Researcher: The target is a RidA family protein from Caulobacter. Where does the starting design, a 63-residue helical minibinder, sit on it?

Target: MSIQRIGAATTGTGGNALPFCQATIANGFVFVSGQVPMDENGVLVDGGVVPQTHKVIENIVGILAKAGCTLKDVVKANVWLDDARDFHAFNRVYNSYFGDALPARACVQSPMMVDCKVEIEVIALVPQA

Starting binder: SRELYEEALRIIEEYAPGDPQLEKYLRRYVKAFEEAVADFGDDRPRLERIVENQKAEAEEYLQ

Predicted complex (target, then binder):
């Protein structure tokens, strides 16, 4: 039994290795690190919760693809929203991606360690061969 | 795995000509393929799933 790691060599803004992977895979489960709405250059997407939720979920899609998964394979989503008033706008975007998968979800109000409106982490199950 | 990589490129050429949005979506899988090879090597079942998921997305987009 072993743990596989996606993105173990990922480098942070300061040029040093980040102290976490993009994801780990163990016993058929994929654990994706919490995603924030940063583009490939480490820049936060402008425009508040709507474009930021799109970017977060697209980042998740990219990581899941490396594991051979899609959003339909997600079994759990944990959501942090900086502003509870954003909940309905967040949900509209979220449902456009997850409406068919319907993972278990926790969604709470909280500031994040990055100054952004939304962070999401997911757990997925690798499809059986 | 060269055959699978070439298949991922063919899926883009077949399904996305003249559609930059679909091309962007399908190139995500080519990037995922390359990065999966970098992280895991030539893990054929994983690489097959990436290409299968790419094709399924292309087909769903066109329906």
């Amino acid at each position: 039994m072993s743990i596989q790691r996606i993105g173990a060599a990922t480098t942070g803004t300061g040029g040093n290795a980040l102290p976490f992977c993009q994801a780990t895979i163990a016993n058929g489960f994929v654990f994706v690190s919490g995603q924030v709405p940063m583009d490939e250059n480490g820049v936060l997407v402008d425009g508040g919760v709507v474009p930021q939720t799109h970017k977060v979920i697209e980042n998740i899609v990219g990581i899941l693809a490396k594991a051979g998964c899609t959003l339909k394979d997600v079994v759990k989503a944990n959501v942090w929203l900086d502003d509870a008033r954003d909940f309905h706008a967040f949900n509209r975007v979220y449902n456009s991606y997850f409406g068919d998968a319907l993972p278990a979800r926790a969604c709470v109000q909280s500031p994040m360690m990055v100054d952004c409106k939304v962070e999401i982490e997911v757990i997925a199950l690798v499809p059986q061969a | 795995s060269r055959e699978l990589y070439e298949e991922a490129l063919r899926i883009i050429e077949e399904y996305a000509p003249g559609d930059p949005q679909l091309e962007k979506y399908l190139r995500r899988y080519v990037k995922a393929f390359e990065e999966a090879v970098a992280d895991f090597g030539d893990d054929r079942p994983r690489l097959e799933r990436i290409v299968e998921n790419q094709k399924a997305e292309a087909e769903e987009y066109l329906q």

Modeller: Its second and third helices cover a target helix and the neighbouring strands and loops. All structures and binding effects here are predictions, not experimental findings.

Researcher: What does the binder mutation Tyr25Phe do in the first round?

Modeller: It is predicted to be harmless but brings no gain, so it is not kept. Binder Tyr25, on helix 2, has no steady target contact, and the variant lacking its hydroxyl cannot be placed confidently.

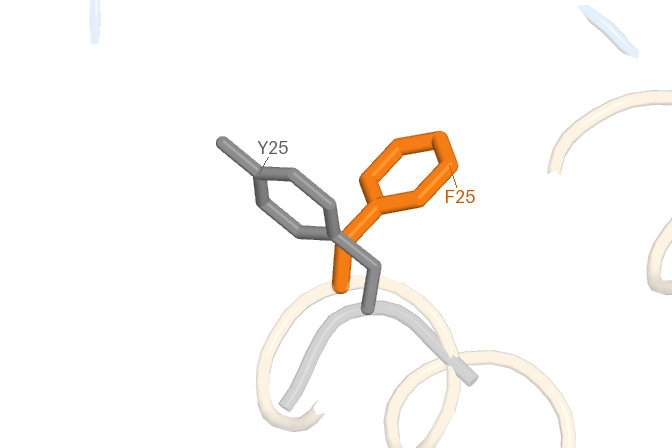
Tyr25Phe, old side chain gray and new orange; target residues, otherwise blue, are too distant to appear. Each close-up shows one of several predicted models, with close polar atoms joined by dashes; some don't hold up in repeat predictions, and the text doesn't count them.

Researcher: And Phe40Val with Glu60Arg?

Modeller: Computed binding goes down. Binder Phe40 lies against target Gln4, Arg5 and Ile6, while binder Glu60 forms a salt bridge with target Lys72. The new pose is uncertain, but valine may cover less of the strand, and arginine may repel the lysine.

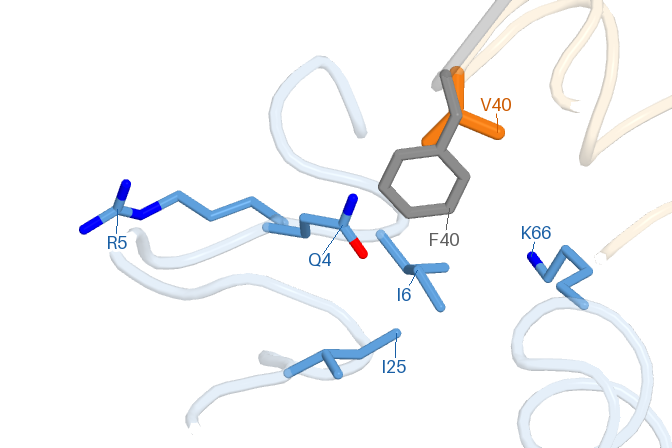
Phe40Val beside target Gln4, Arg5 and Ile6.

Researcher: What about Asp39Pro, Arg49Pro and Glu60Pro?

Modeller: The modelled interface deteriorates, leaving no reliable pose. Binder Asp39 normally hydrogen-bonds to the backbone of target Gly7, while binder Arg49 only grazes the target. Proline can replace neither that bond nor the bridge to target Lys72, and probably distorts both helices.

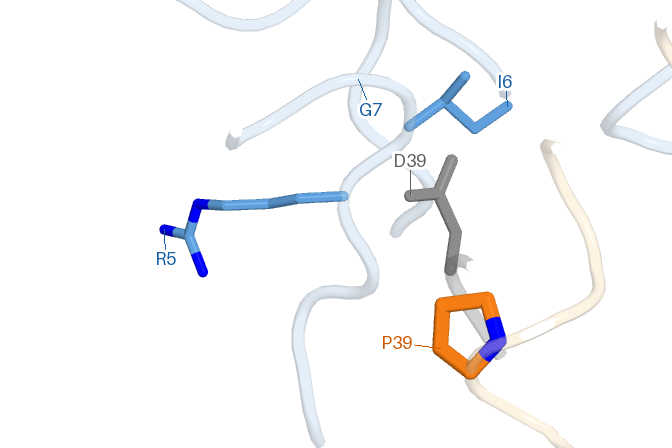
Asp39Pro, overlaid on the earlier pose, with target Arg5, Ile6 and Gly7.

Researcher: How do Tyr29Leu and Glu60Gln fare?

Modeller: The pair is predicted to be harmful. It removes the helix 2 ring resting on target Ala65 and the charge facing target Lys72. Either loss could matter, and the new contacts are uncertain.

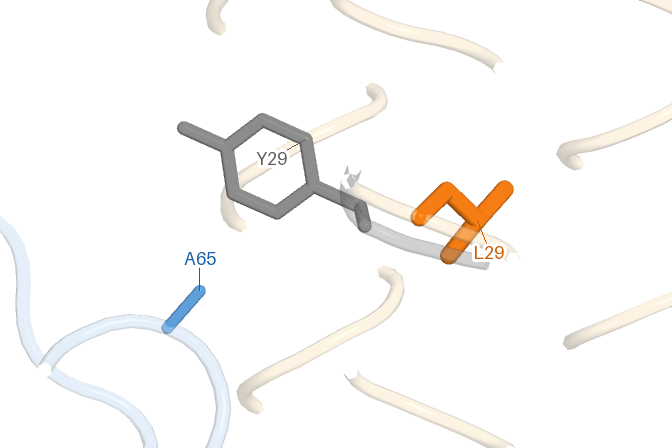
Tyr29Leu next to target Ala65.

Researcher: Next, Ala32Gly with Ala36Ser?

Modeller: Computed binding falls. Binder Ala32 nestles against target Ala65 and Lys66, and binder Ala36 brushes that lysine. No dependable pose emerges, but both replacements favor helices less than alanine does and may loosen helix 2.

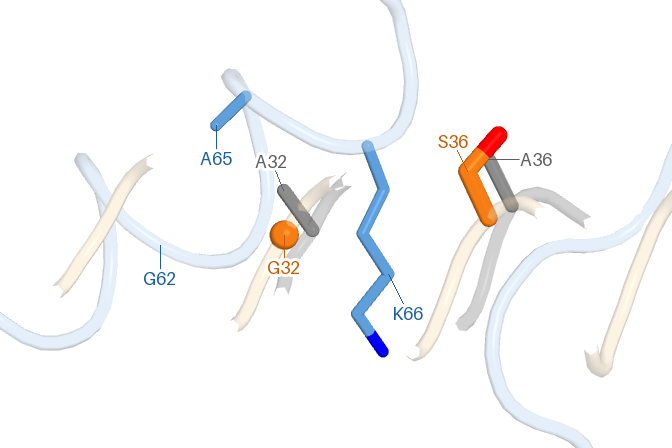
Ala32Gly and Ala36Ser with target Gly62, Ala65 and Lys66.

Researcher: What comes of Arg46Ser and Ile50Ala?

Modeller: The modelled interface deteriorates. On helix 3, Arg46 hydrogen-bonds to target Gln4 and Ile50 leans on target Lys66. Shorter side chains plausibly reach neither, though their placement is unclear.

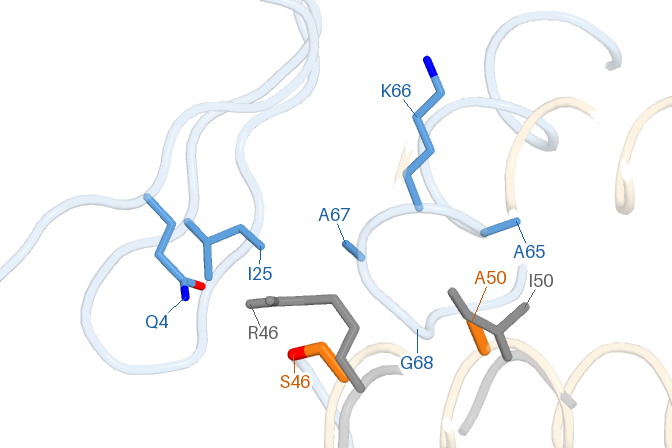
Arg46Ser and Ile50Ala near target Gln4, Ala65 and Lys66.

Researcher: And Arg28Phe, Glu35Arg and Arg49Lys?

Modeller: Together they are predicted to be harmful, with no trustworthy pose. Binder Arg28 and Glu35 originally pair with target Glu58 and Lys66, respectively. Losing those salt bridges and setting a positive charge by the lysine may explain it.

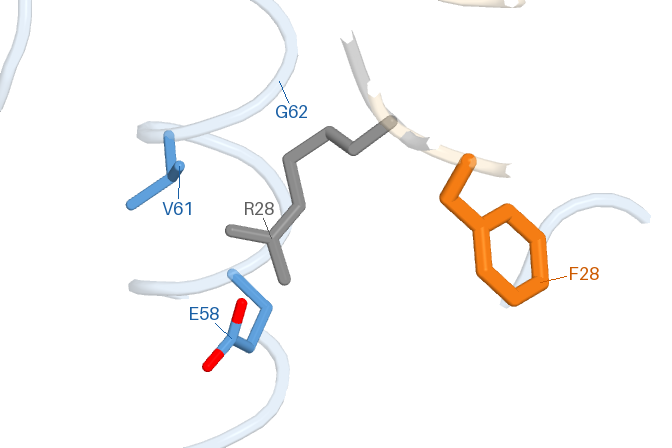
Arg28Phe, laid onto the earlier pose, with target Glu58, Val61 and Gly62.

Researcher: What about Glu35Tyr with Arg46Ser?

Modeller: Computed binding goes down, so the start remains the best design so far. The geometry is unresolved, but the likely cost is losing the charged partner of target Lys66, the hydrogen bond to target Gln4, or both.

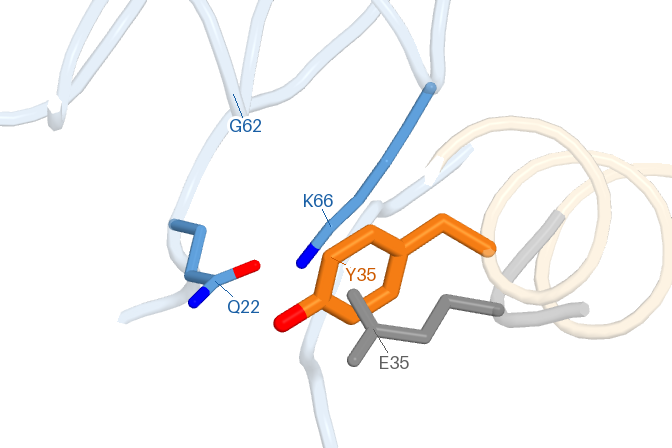
Glu35Tyr, superimposed on the earlier pose, with target Gln22, Gly62 and Lys66.

Researcher: How does the round with Ala36Thr and Asp39Glu go?

Modeller: The modelled interface improves greatly, and both are carried forward. Binder Glu39, one carbon longer, keeps the backbone bond to target Gly7 and adds packing against target Ile6. Binder Thr36 still only skims target Lys66. Elsewhere, binder Lys24 replaces Arg28 in bridging to target Glu58, binder Tyr25 meets target Val61, and binder Ala32 and Glu35 lose packing against target Lys66. The added reach may help, but neither mutation is tested alone.

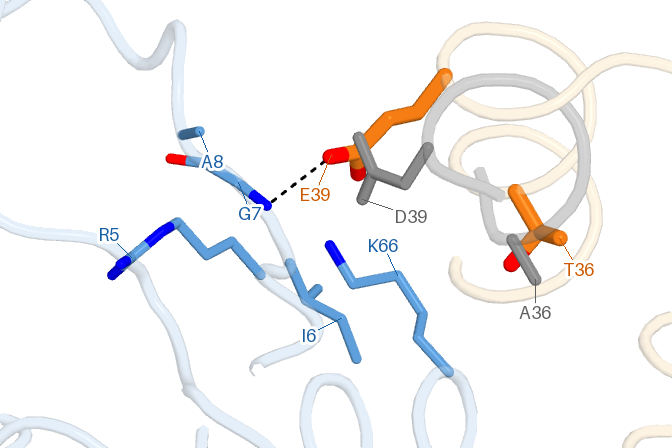
Asp39Glu and Ala36Thr with target Ile6, Gly7 and Lys66.

Researcher: On that design, what do Tyr25Phe, Lys31Arg and Ala32Gln do?

Modeller: Computed binding drops sharply. Beforehand, binder Tyr25 touches target Val61 and Tyr97, and binder Lys31 pairs with target Glu40. Binder Ala32 lightly meets the target helix, where glutamine might not fit, though without a reliable pose that is conjecture.

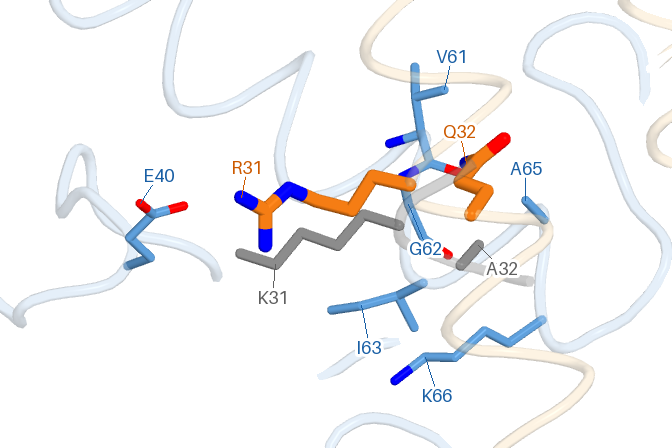
Ala32Gln and Lys31Arg, overlaid on the earlier pose, with target Glu40, Gly62, Ala65 and Lys66.

Researcher: And Arg28Gln alone?

Modeller: It is predicted to be helpful and joins the best design so far. Binder Arg28 hydrogen-bonds to the backbone of target Glu58, whereas glutamine packs against target Glu58 and Val61, suggesting that a shorter, neutral side chain fits better. Binder Tyr25 also reaches target Leu71, although binder Lys24 loses its salt bridge and Arg46 its bond to target Gln4.

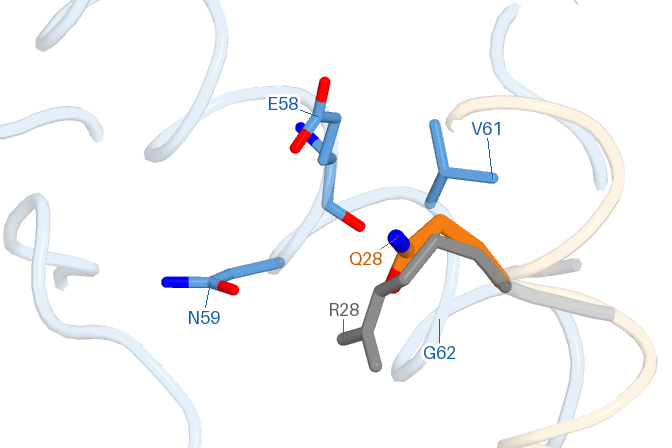
Arg28Gln beside target Glu58, Val61 and Gly62.

Researcher: What follows from Arg2Glu, Tyr25Phe and Asn53Asp?

Modeller: The modelled interface deteriorates badly, and no clear pose remains. Binder Arg2, on helix 1, has no steady contact, while binder Tyr25 now packs against the target, so its hydroxyl might matter. Binder Asn53 lies against target Thr70 and hydrogen-bonds to the backbone of target Gly68. Aspartate cannot donate such a bond, which is one possible cause.

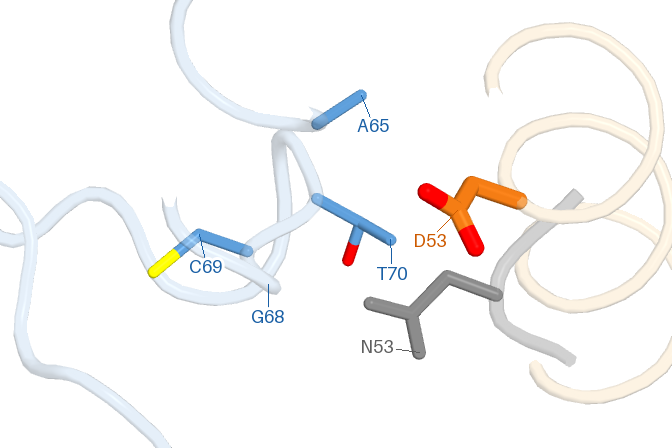
Asn53Asp with target Ala65, Gly68, Cys69 and Thr70.

Researcher: And Tyr25Asp with Asn53Asp?

Modeller: Computed binding goes down steeply, again with an uncertain pose. Besides the change at binder position 53, a charge replaces the ring lying against target Val61, Leu71 and Tyr97. Both this round and the previous one alter positions 25 and 53, so their effects cannot be separated.

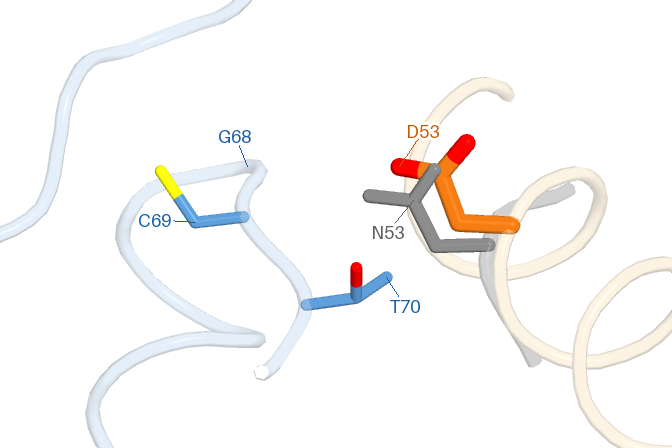
Asn53Asp, laid onto the earlier pose, with target Gly68, Cys69 and Thr70.

Researcher: What about Gln28Ile, Thr36Tyr and Gln54Met?

Modeller: Computed binding goes up, and all three are kept. Binder Ile28 retains the packing against target Glu58 and Val61 with a wholly nonpolar side chain. Binder Tyr36 reaches further than threonine, hydrogen-bonding to target Gln4 and lying along target Lys66. Binder position 54 has no steady contact before or after. Binder Lys24 and Lys31 gain salt bridges and Phe40 meets target Gln4, while binder Lys24, Tyr25 and Ala32 shed some packing. The credit belongs to the set.

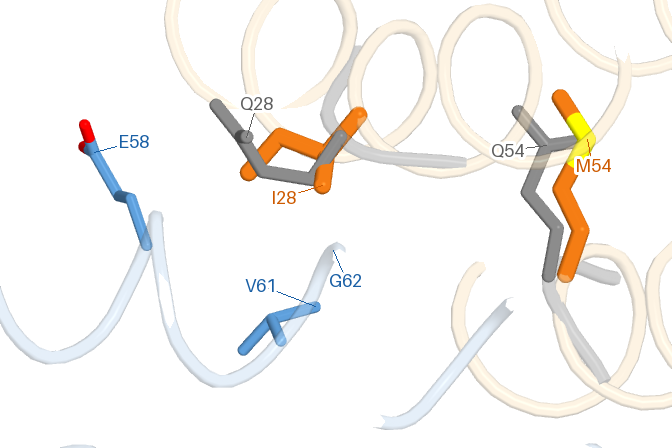
Gln28Ile and Gln54Met, with target Glu58, Val61 and Gly62.

Researcher: How do Pro45Ala and Arg49Lys fare?

Modeller: Computed binding is essentially unchanged, and neither is kept. Binder position 45 makes no steady contact either way, and lysine rests on target Gly68 just as arginine does.

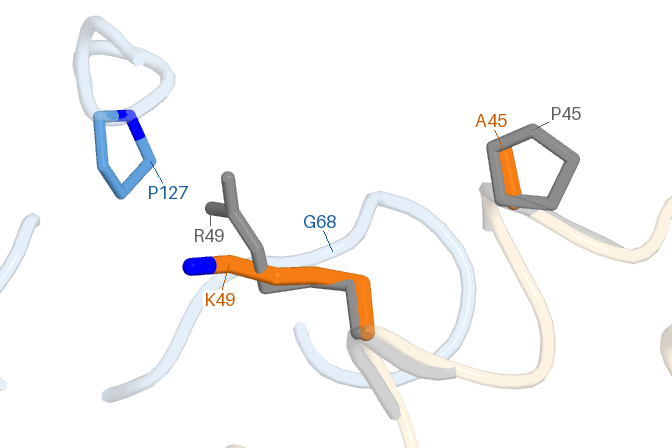
Arg49Lys and Pro45Ala with target Gly68 and Pro127.

Researcher: And Glu39Tyr with Glu52Asp?

Modeller: They are predicted to be harmful. Binder Tyr39 merely grazes target Ala8, giving up glutamate's contacts with target Ile6 and Gly7, although binder Ala32 regains target Ala65. Binder position 52 has no steady contact in either form, so the tyrosine seems the likelier cause.

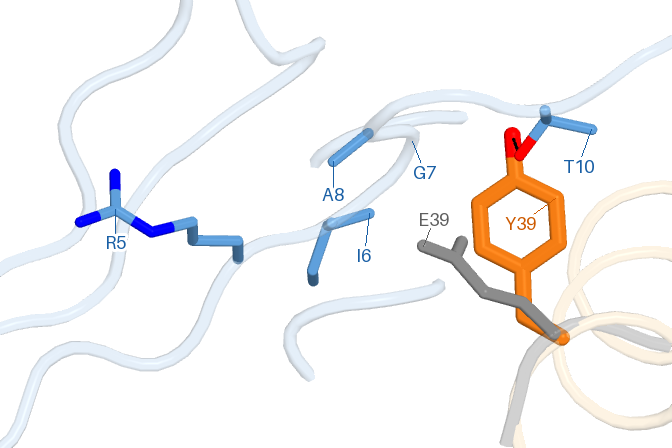
Glu39Tyr near target Ile6, Gly7 and Ala8.

Researcher: Which design is best overall?

Modeller: The one carrying Arg28Ile, Ala36Tyr, Asp39Glu and Gln54Met. Its interface is confidently modelled, and its computed binding is far above that of the start.

Final binder: SRELYEEALRIIEEYAPGDPQLEKYLRIYVKAFEEYVAEFGDDRPRLERIVENMKAEAEEYLQ

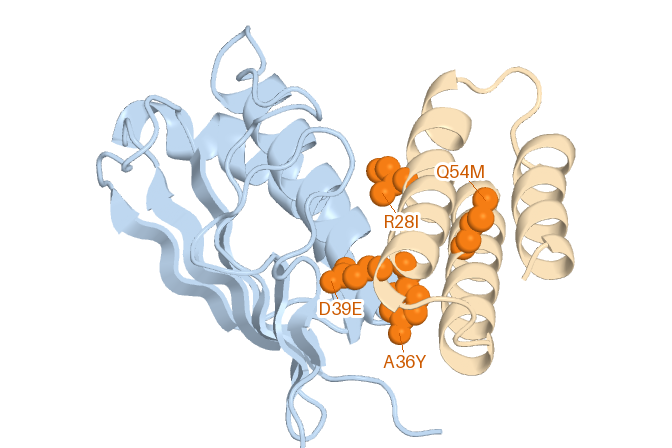
The final complex, target pale blue and binder pale orange, with side chains changed from the start as orange spheres.

Researcher: What does this target want from a binder?

Modeller: The predictions favor nonpolar packing around target Val61 and Ala65, supplied by binder Tyr25, Ile28 and Tyr29, with a small alanine at position 32. Complementary charges surround that patch: binder Lys24, Lys31, Glu35 and Glu60 pair with target Glu58, Glu40, Lys66 and Lys72, respectively.

Along target Gln4 to Gly7, they favor binder aromatics at 36 and 40, glutamate at 39 and arginine at 46. The backbone of target Gly68 appears to suit a hydrogen-bond donor at binder position 53.

They disfavor helix prolines, reversed charges at salt bridges, smaller side chains at binder 40, 46 and 50, tyrosine at 39 and aspartate at 25 or 53. Those warnings all come from combined mutations, so each is an inference.